# Nanobody substitutions against an Undibacterium discoidin domain-containing protein

Target, a discoidin domain-containing protein from Undibacterium (possibly one domain of it): MVSGVLPRTVAKVIAYDSQTVSDGAANVLNDNPMNAWTSADSAFPHYLTVDLGGVRQVNGLSYLPKQEARSNIYEGNIANYQVLVSLDAINWSLMGQGSWAKTISMSSVNFSTVNARYVKLLALSEVNGGRVVSAAEVRVLGS

Starting nanobody, numbered sequentially along the chain: QVQLQESGGGLVQPGGSLRLSCAASGTISLKYVSGWYRQAPGKERELVASIFSNGTTSYAESVEGRFTISRDNVKNTLYLQMNSLKPEDTAMYYCRDFVTESWGQGTQVTVSS

Computed backbone of the complex, before any changes:
């Protein structure tokens, strides 16, 4: 079993603050690390909300930065983040927070298992102090 | 349900100041993330300032150095201090809770001589 990644075929991105024409938010769920979500160049937070398609036991989230070669391979990497969960998209609980390091590899946060249907990833800063974030994959972890 | 009510808008001359308030009711998550948007006629709604649960703030480039976001957790109220106002700051200003994705009703700011 791949690291407790919850089913992705029934999951959808149902909200986001912004995206570019070529780099839509839905790309974080398509298991193609060669495309990505990219936010607009705007003030933080940048975020997306995933509907898991049903109530699941959630215990983490992993984040894969944009993988395309470019002059700065860490451009758009999320640094400060928060992960919130909800059963009803009205009442939310903060389950994870921190700062991810500069890397092209997957970064993760784990937390105590909770029942949730909705998961929100809030990006609060970018690793170089930029205003744009990106994500190739966002994976919700659990059982 | 969170309700958000803005106040403090009005007519002001260029170079003037205004302070907007947004009163929130209901229960907000422990890690409150909120901000101010604005929308000028014929333009898209634009995030101008935000404040996070850890006290970190973010500003649009067009208002940085002139606008200051702050929050009073006892009163459950968000503020936007707007200094050195310019005609291009004319817009309807909206309060936003990013956790519940709730909007306020808006308050009009008009900067005109």
């Amino acid at each position: 079993m791949v690291s407790g990644v919850l089913p992705r075929t029934v999951a959808k991105v149902i909200a986001y603050d912004s995206q570019t024409v070529s780099d839509g938010a839905a790309n974080v769920l398509n298991d193609n690390p060669m495309n990505a979500w990219t936010s607009a160049d705007s003030a933080f937070p940048h975020y997306l909300t995933v509907d898991l398609g049903g109530v699941r036991q959630v215990n983490g989230l992993s984040y894969l930065p944009k993988q395309e070669a470019r002059s700065n391979i860490y451009e758009g990497n999320i640094a400060n983040y928060q992960v919130l969960v909800s059963l009803d998209a009205i009442n939310w609980s903060l389950m994870g927070q921190g700062s991810w390091a500069k890397t092209i590899s997957m970064s993760s946060v784990n937390f105590s298992t909770v029942n949730a249907r909705y998961v929100k990833l809030l990006a609060l800063s970018e690793v170089n102090g930029g205003r744009v974030v990106s994500a190739a994959e966002v994976r919700v972890l659990g059982s | 349900q969170v309700q958000l009510q803005e106040s403090g808008g009005g007519l002001v001359q260029p170079g003037g100041s205004l302070r907007l308030s947004c009163a929130a009711s209901g229960t907000i998550s422990l890690k409150y993330v909120s901000g101010w948007y604005r929308q000028a006629p014929g333009k898209e709604r634009e995030l101008v300032a935000s404040i996070f649960s850890n006290g970190t703030t973010s500003y649009a480039e067009s208002v940085e150095g002139r606008f200051t976001i702050s929050r009073d957790n006892v009163k459950n109220t968000l503020y936007l201090q707007m200094n050195s106002l310019k005609p291009e700051d004319t817009a309807m200003y909206y309060c936003r809770d990013f956790v519940t994705e709730s909007w306020g009703q808006g308050t009009q700011v008009t900067v005109s001589s």

All structures and binding effects here come from computation rather than measurement.

## Y59→E

What does glutamate do in place of the binder's CDR2 tyrosine? Predicted affinity falls. Y59 hydrogen-bonds through its backbone to target R131, while the candidate has no reliable pose. Glutamate retains that backbone, so this bond alone does not explain the loss.

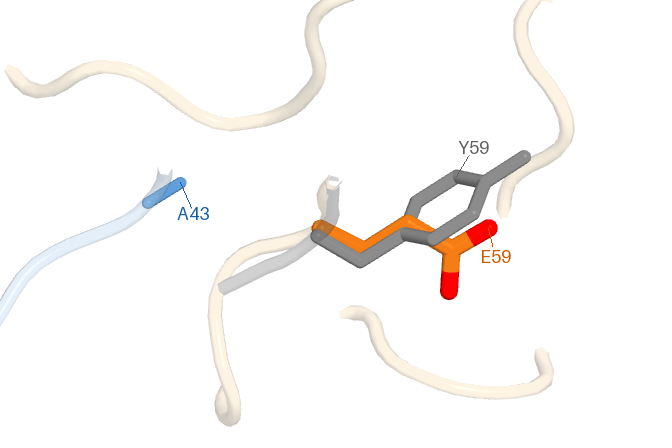
Y59→E near target A43, with the old side chain gray, the new one orange and target residues blue. The close-ups each come from a single predicted structure, whose polar contacts are dashed; the text follows the consensus of the predictions, so the two can differ.

## F52→P

How does proline fare at CDR2 position 52? It is predicted to be very damaging. In the starting design, still the reference, F52 rests against target F44, P45 and L124. The candidate cannot be placed confidently, plausibly because proline removes the aromatic surface and constrains the backbone.

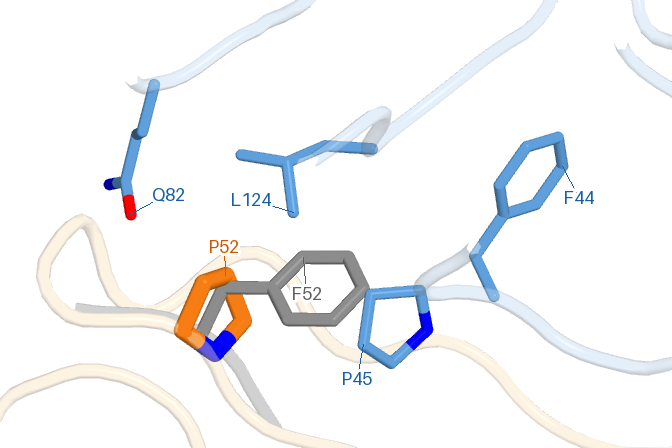
F52→P with target F44, P45, Q82 and L124.

## F52→L, Y59→L and F98→Y

What if three binder aromatics change together? Predicted affinity falls steeply, and the binding mode becomes uncertain. The substitutions alter the F52 packing, the residue bonded to target R131, and CDR3's F98, which lies against target P45 and Y47. Leucine is hydrophobic but lacks a flat ring, and tyrosine adds a hydroxyl; none can be blamed individually.

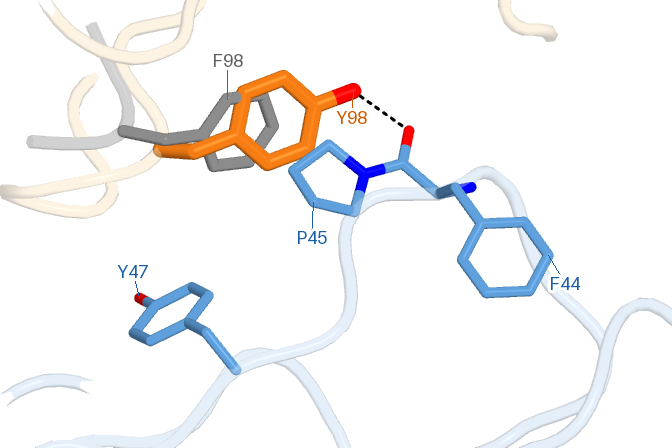
F98→Y with target F44, P45 and Y47.

## S50→R

Can arginine replace this CDR2 serine? The substitution is predicted to destabilize the complex greatly. Binder S50 hydrogen-bonds to the backbone of target F44. The candidate finds no dependable pose, perhaps because arginine is too long to reproduce that close-range bond.

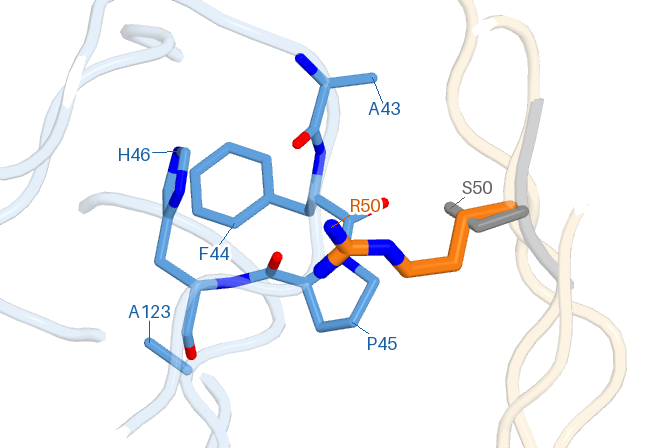
S50→R overlaid on the reference pose, with target A43, F44, P45, H46 and A123.

## K31→V, F52→K and V99→M

What comes of one substitution in each CDR? The set is predicted to be highly damaging, leaving the pose unresolved. Binder K31 has no steady contact, whereas V99 touches target L84 and W92. Lysine at 52 would bring charge to a nonpolar patch, a plausible cause that is not isolated here.

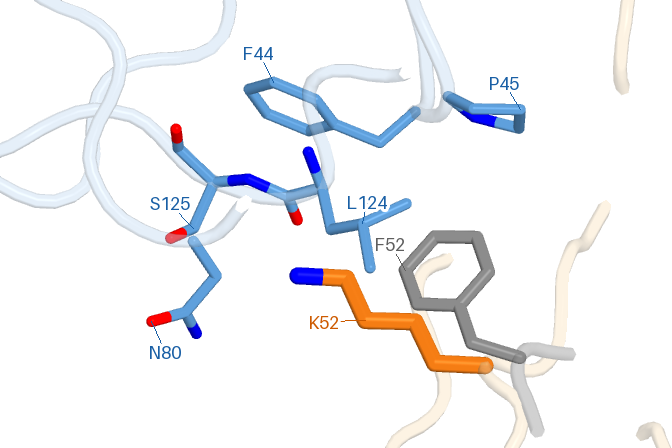
F52→K overlaid on the reference pose, with target F44, P45, N80, L124 and S125.

## S50→G

What happens with no side chain at binder position 50? Predicted affinity falls sharply, and no clear pose emerges. Glycine cannot crowd the target, so losing the hydroxyl's bond to target F44, or loosening the backbone, is a likelier explanation.

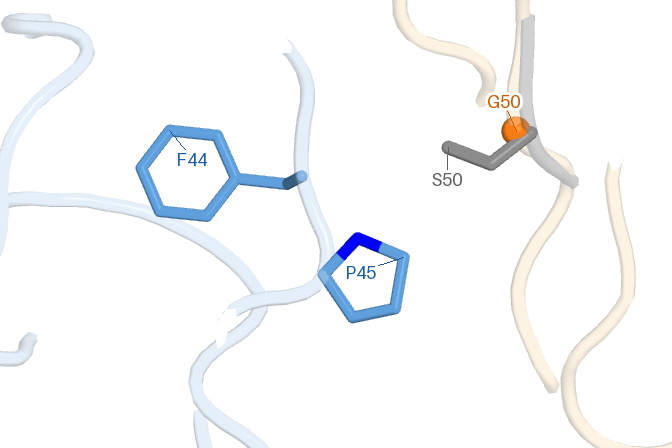
S50→G overlaid on the reference pose, with target F44 and P45.

## S29→G, S50→K and F98→L

How does this trio compare with the reference? It is predicted to destabilize the complex severely, with no trustworthy placement. CDR1's S29 makes no lasting contact, but lysine replaces the serine bonded to target F44, and leucine replaces the ring against target P45 and Y47. Their separate effects are unknown.

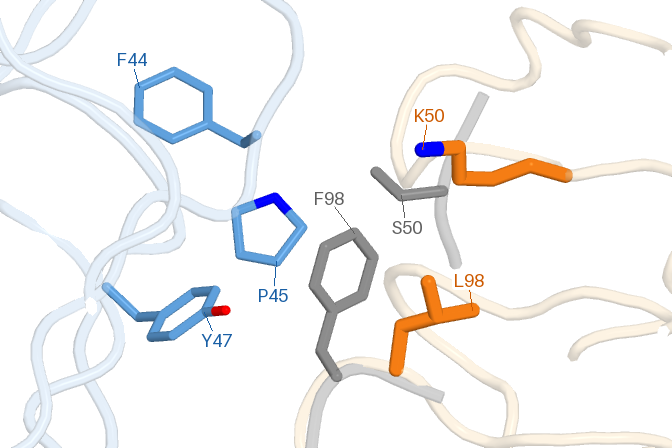
F98→L and S50→K with target F44, P45 and Y47.

## E101→Q

What does neutralizing this CDR3 glutamate do? Predicted affinity falls a long way. Binder E101 leans on target Y47, hydrogen-bonds to T49 and forms a salt bridge with K120. Glutamine is similar in size, yet its pose is uncertain, suggesting that the charge matters in this reference.

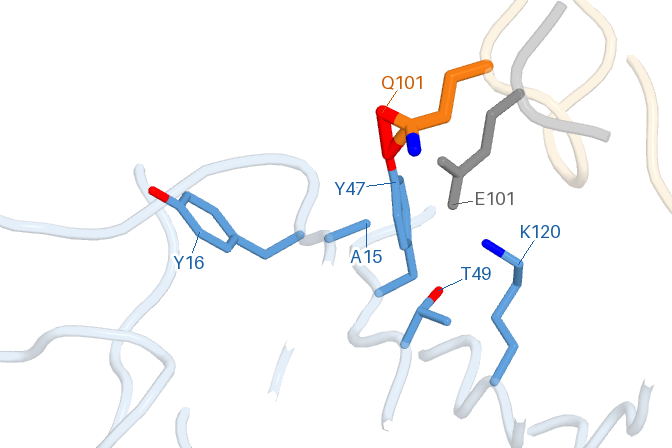
E101→Q with target A15, Y16, Y47, T49 and K120.

## V33→I

What is the effect of one extra carbon at CDR1 position 33? It is predicted to be strongly damaging. Binder V33 sits against target P45, and the candidate has no convincing pose. Since both residues are hydrophobic and branched, limited space is a reasonable inference.

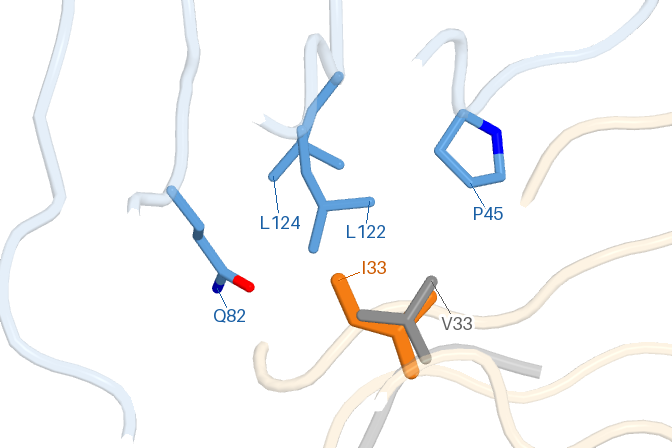
V33→I with target P45, Q82, L122 and L124.

## V99→H

Does histidine suit CDR3 position 99? The substitution is predicted to be advantageous, and this candidate becomes the reference. Like valine, histidine contacts target L84 and has a backbone hydrogen bond to W92. It gives up packing against W92, but its polar ring hydrogen-bonds to target Q82, which may explain the gain.

Elsewhere, binder R96 gains packing against target Y47, while binder E101 loses its own Y47 packing and its bond to target T49.

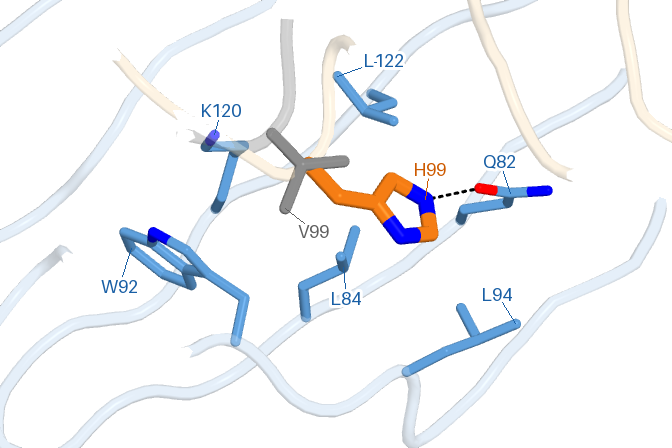
V99→H with target Q82, L84, W92, L94, K120 and L122.

## T100→G

With H99 in place, how does glycine fare beside it? It is predicted to destabilize the complex. Binder T100 only grazes target W92 and K120, and glycine brushes I90 and W92. However, the pose shifts and binder F98 loses its packing against target Y47, so threonine may help shape CDR3.

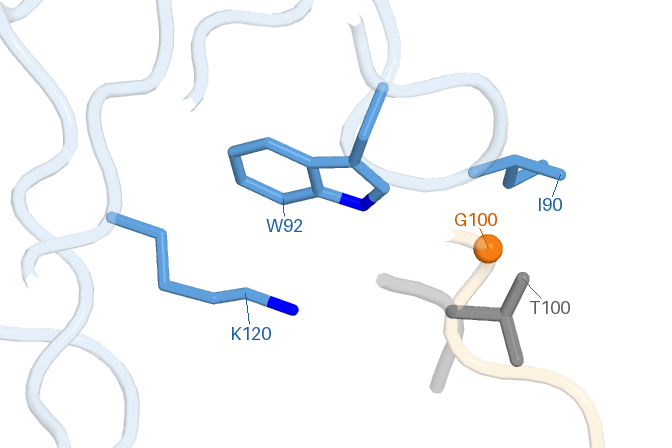
T100→G with target I90, W92 and K120.

## V33→L, R96→F and T100→Q

What do these CDR1 and CDR3 substitutions do together? Predicted affinity falls heavily, and the pose cannot be settled. Binder V33 now nestles against target P45, L122 and L124, where leucine may be too large. Phenylalanine cannot make R96's hydrogen bond to target Y47, and glutamine replaces the lightly touching T100. Any of these could contribute.

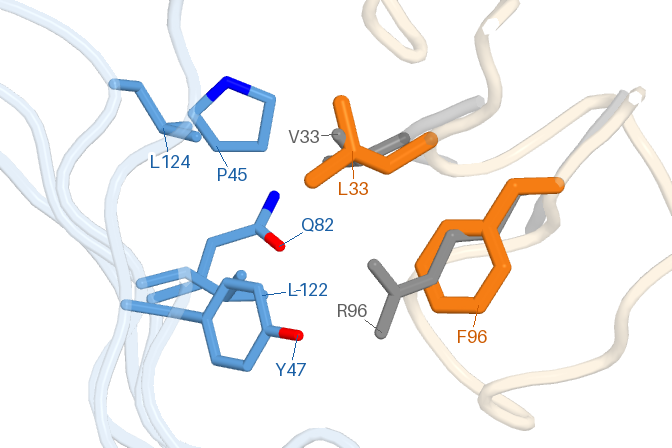
V33→L and R96→F with target P45, Y47, Q82, L122 and L124.

## S50→A

Can alanine stand in for binder S50? It is predicted to be very damaging and yields no reliable pose. Alanine is nearly serine's size but lacks the hydroxyl that bonds to the target F44 backbone. Together with arginine and glycine, this points to a need for a short hydrogen-bonding side chain.

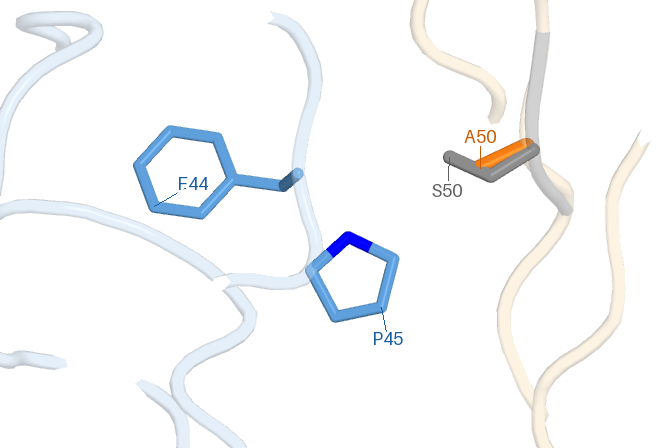
S50→A overlaid on the reference pose, with target F44 and P45.

## F98→H

What does a smaller, more polar ring do at CDR3 position 98? Predicted affinity rises, and H98 joins H99 in the reference. Histidine preserves the packing against target P45 and Y47 and the backbone hydrogen bond to K120. Binder H99 gains a backbone-to-backbone bond with target W92, so the benefit may lie in how the loop settles.

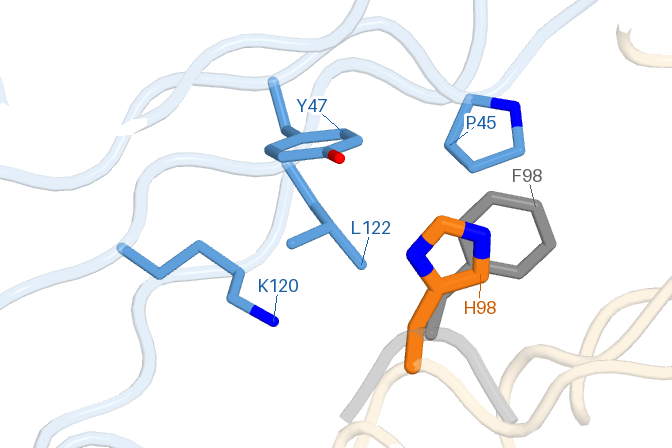
F98→H with target P45, Y47, K120 and L122.

## I28→T, V33→A and H99→I

How do two smaller CDR1 residues fare alongside isoleucine at 99? They are predicted to stabilize the complex greatly, and all three substitutions enter the reference.

Binder H99 touches target L84 and L94 and bonds to Q82 and W92. I99 instead fits against L84, W92, K120 and L122, a largely nonpolar surface suited to its hydrocarbon side chain, and makes a backbone hydrogen bond to K120. Binder V33 contacts target P45 and L122, whereas A33 only skims L122. Binder position 28 goes from no steady contact to brushing target W92.

The pose shifts, bringing binder Y32 against target L84 and L94, with a backbone bond to Q82. Binder H98 loses its Y47 packing and K120 bond, and binder E101 loses its salt bridge. The new packing may outweigh these losses, but no single substitution can take the credit.

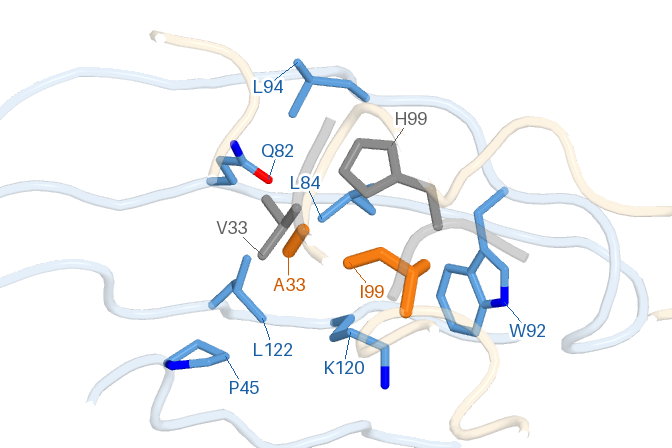
H99→I and V33→A with target P45, Q82, L84, W92, L94, K120 and L122.

## T56→A

Does trimming this CDR2 threonine matter? The substitution is predicted to be tolerated, with essentially no change, and the reference keeps T56. Neither side chain contacts the target consistently, which fits the neutral result.

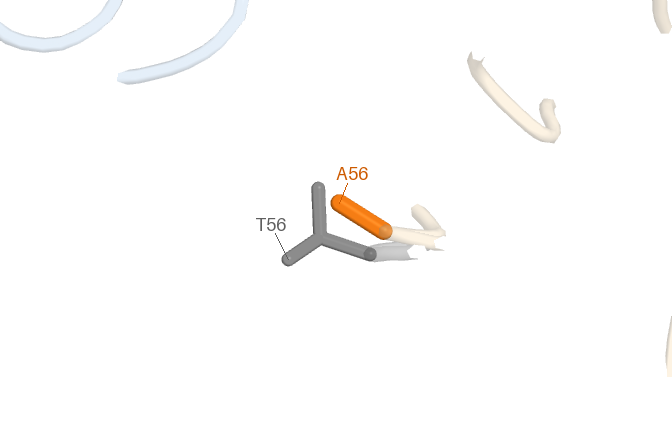
T56→A, with no target residue close enough to draw.

## F52→I

Can isoleucine take over from binder F52? Predicted affinity falls markedly, with no credible pose. The reference's ring spans target F44, P45 and L124. Alongside the proline result, this suggests that the patch needs a broad, flat side chain as well as a hydrophobic one.

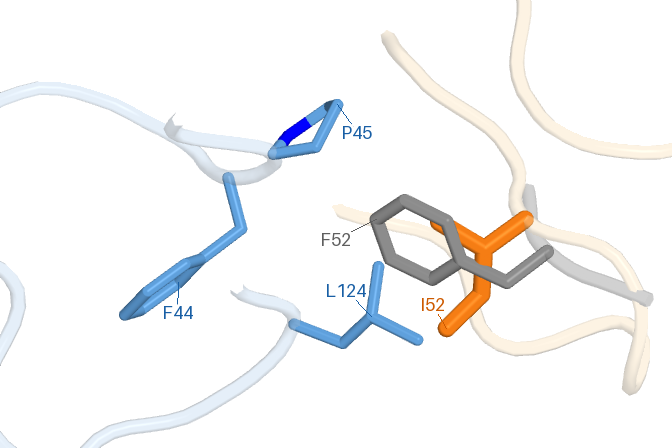
F52→I with target F44, P45 and L124.

## I28→T, V33→A, F98→H and V99→I together

The best design carries these four substitutions. Its modelled interface is confident, and its predicted affinity is far above the starting nanobody's.

Final sequence: QVQLQESGGGLVQPGGSLRLSCAASGTTSLKYASGWYRQAPGKERELVASIFSNGTTSYAESVEGRFTISRDNVKNTLYLQMNSLKPEDTAMYYCRDHITESWGQGTQVTVSS

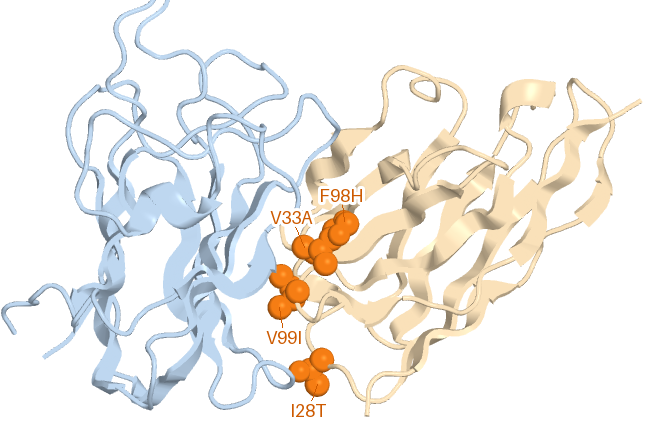
The final complex, with the target pale blue, the binder pale orange and side chains that differ from the start as orange spheres.

## What this target wants from a binder

At the target's F44–P45 loop, the predictions favor a short hydroxyl side chain at binder position 50 and an aromatic ring at 52. Binder L47, S53, S58, Y59 and R96 supply further contacts, though only Y59 is varied alone.

Along the target's strands, they favor hydrophobic I99 against L84, W92, K120 and L122, in combination with small A33 and T28, in a pose that also engages binder Y32. Histidine is preferred to phenylalanine at binder position 98, beside target P45. Glutamate is preferred to glutamine at 101, although that comparison precedes the loss of its salt bridge; it ends up bonded to target Y47.

The predictions argue against replacing binder S50 or F52, enlarging position 33, or placing glutamate at 59 or glycine at 100. Even substitutions that look conservative can carry a large predicted cost at this interface.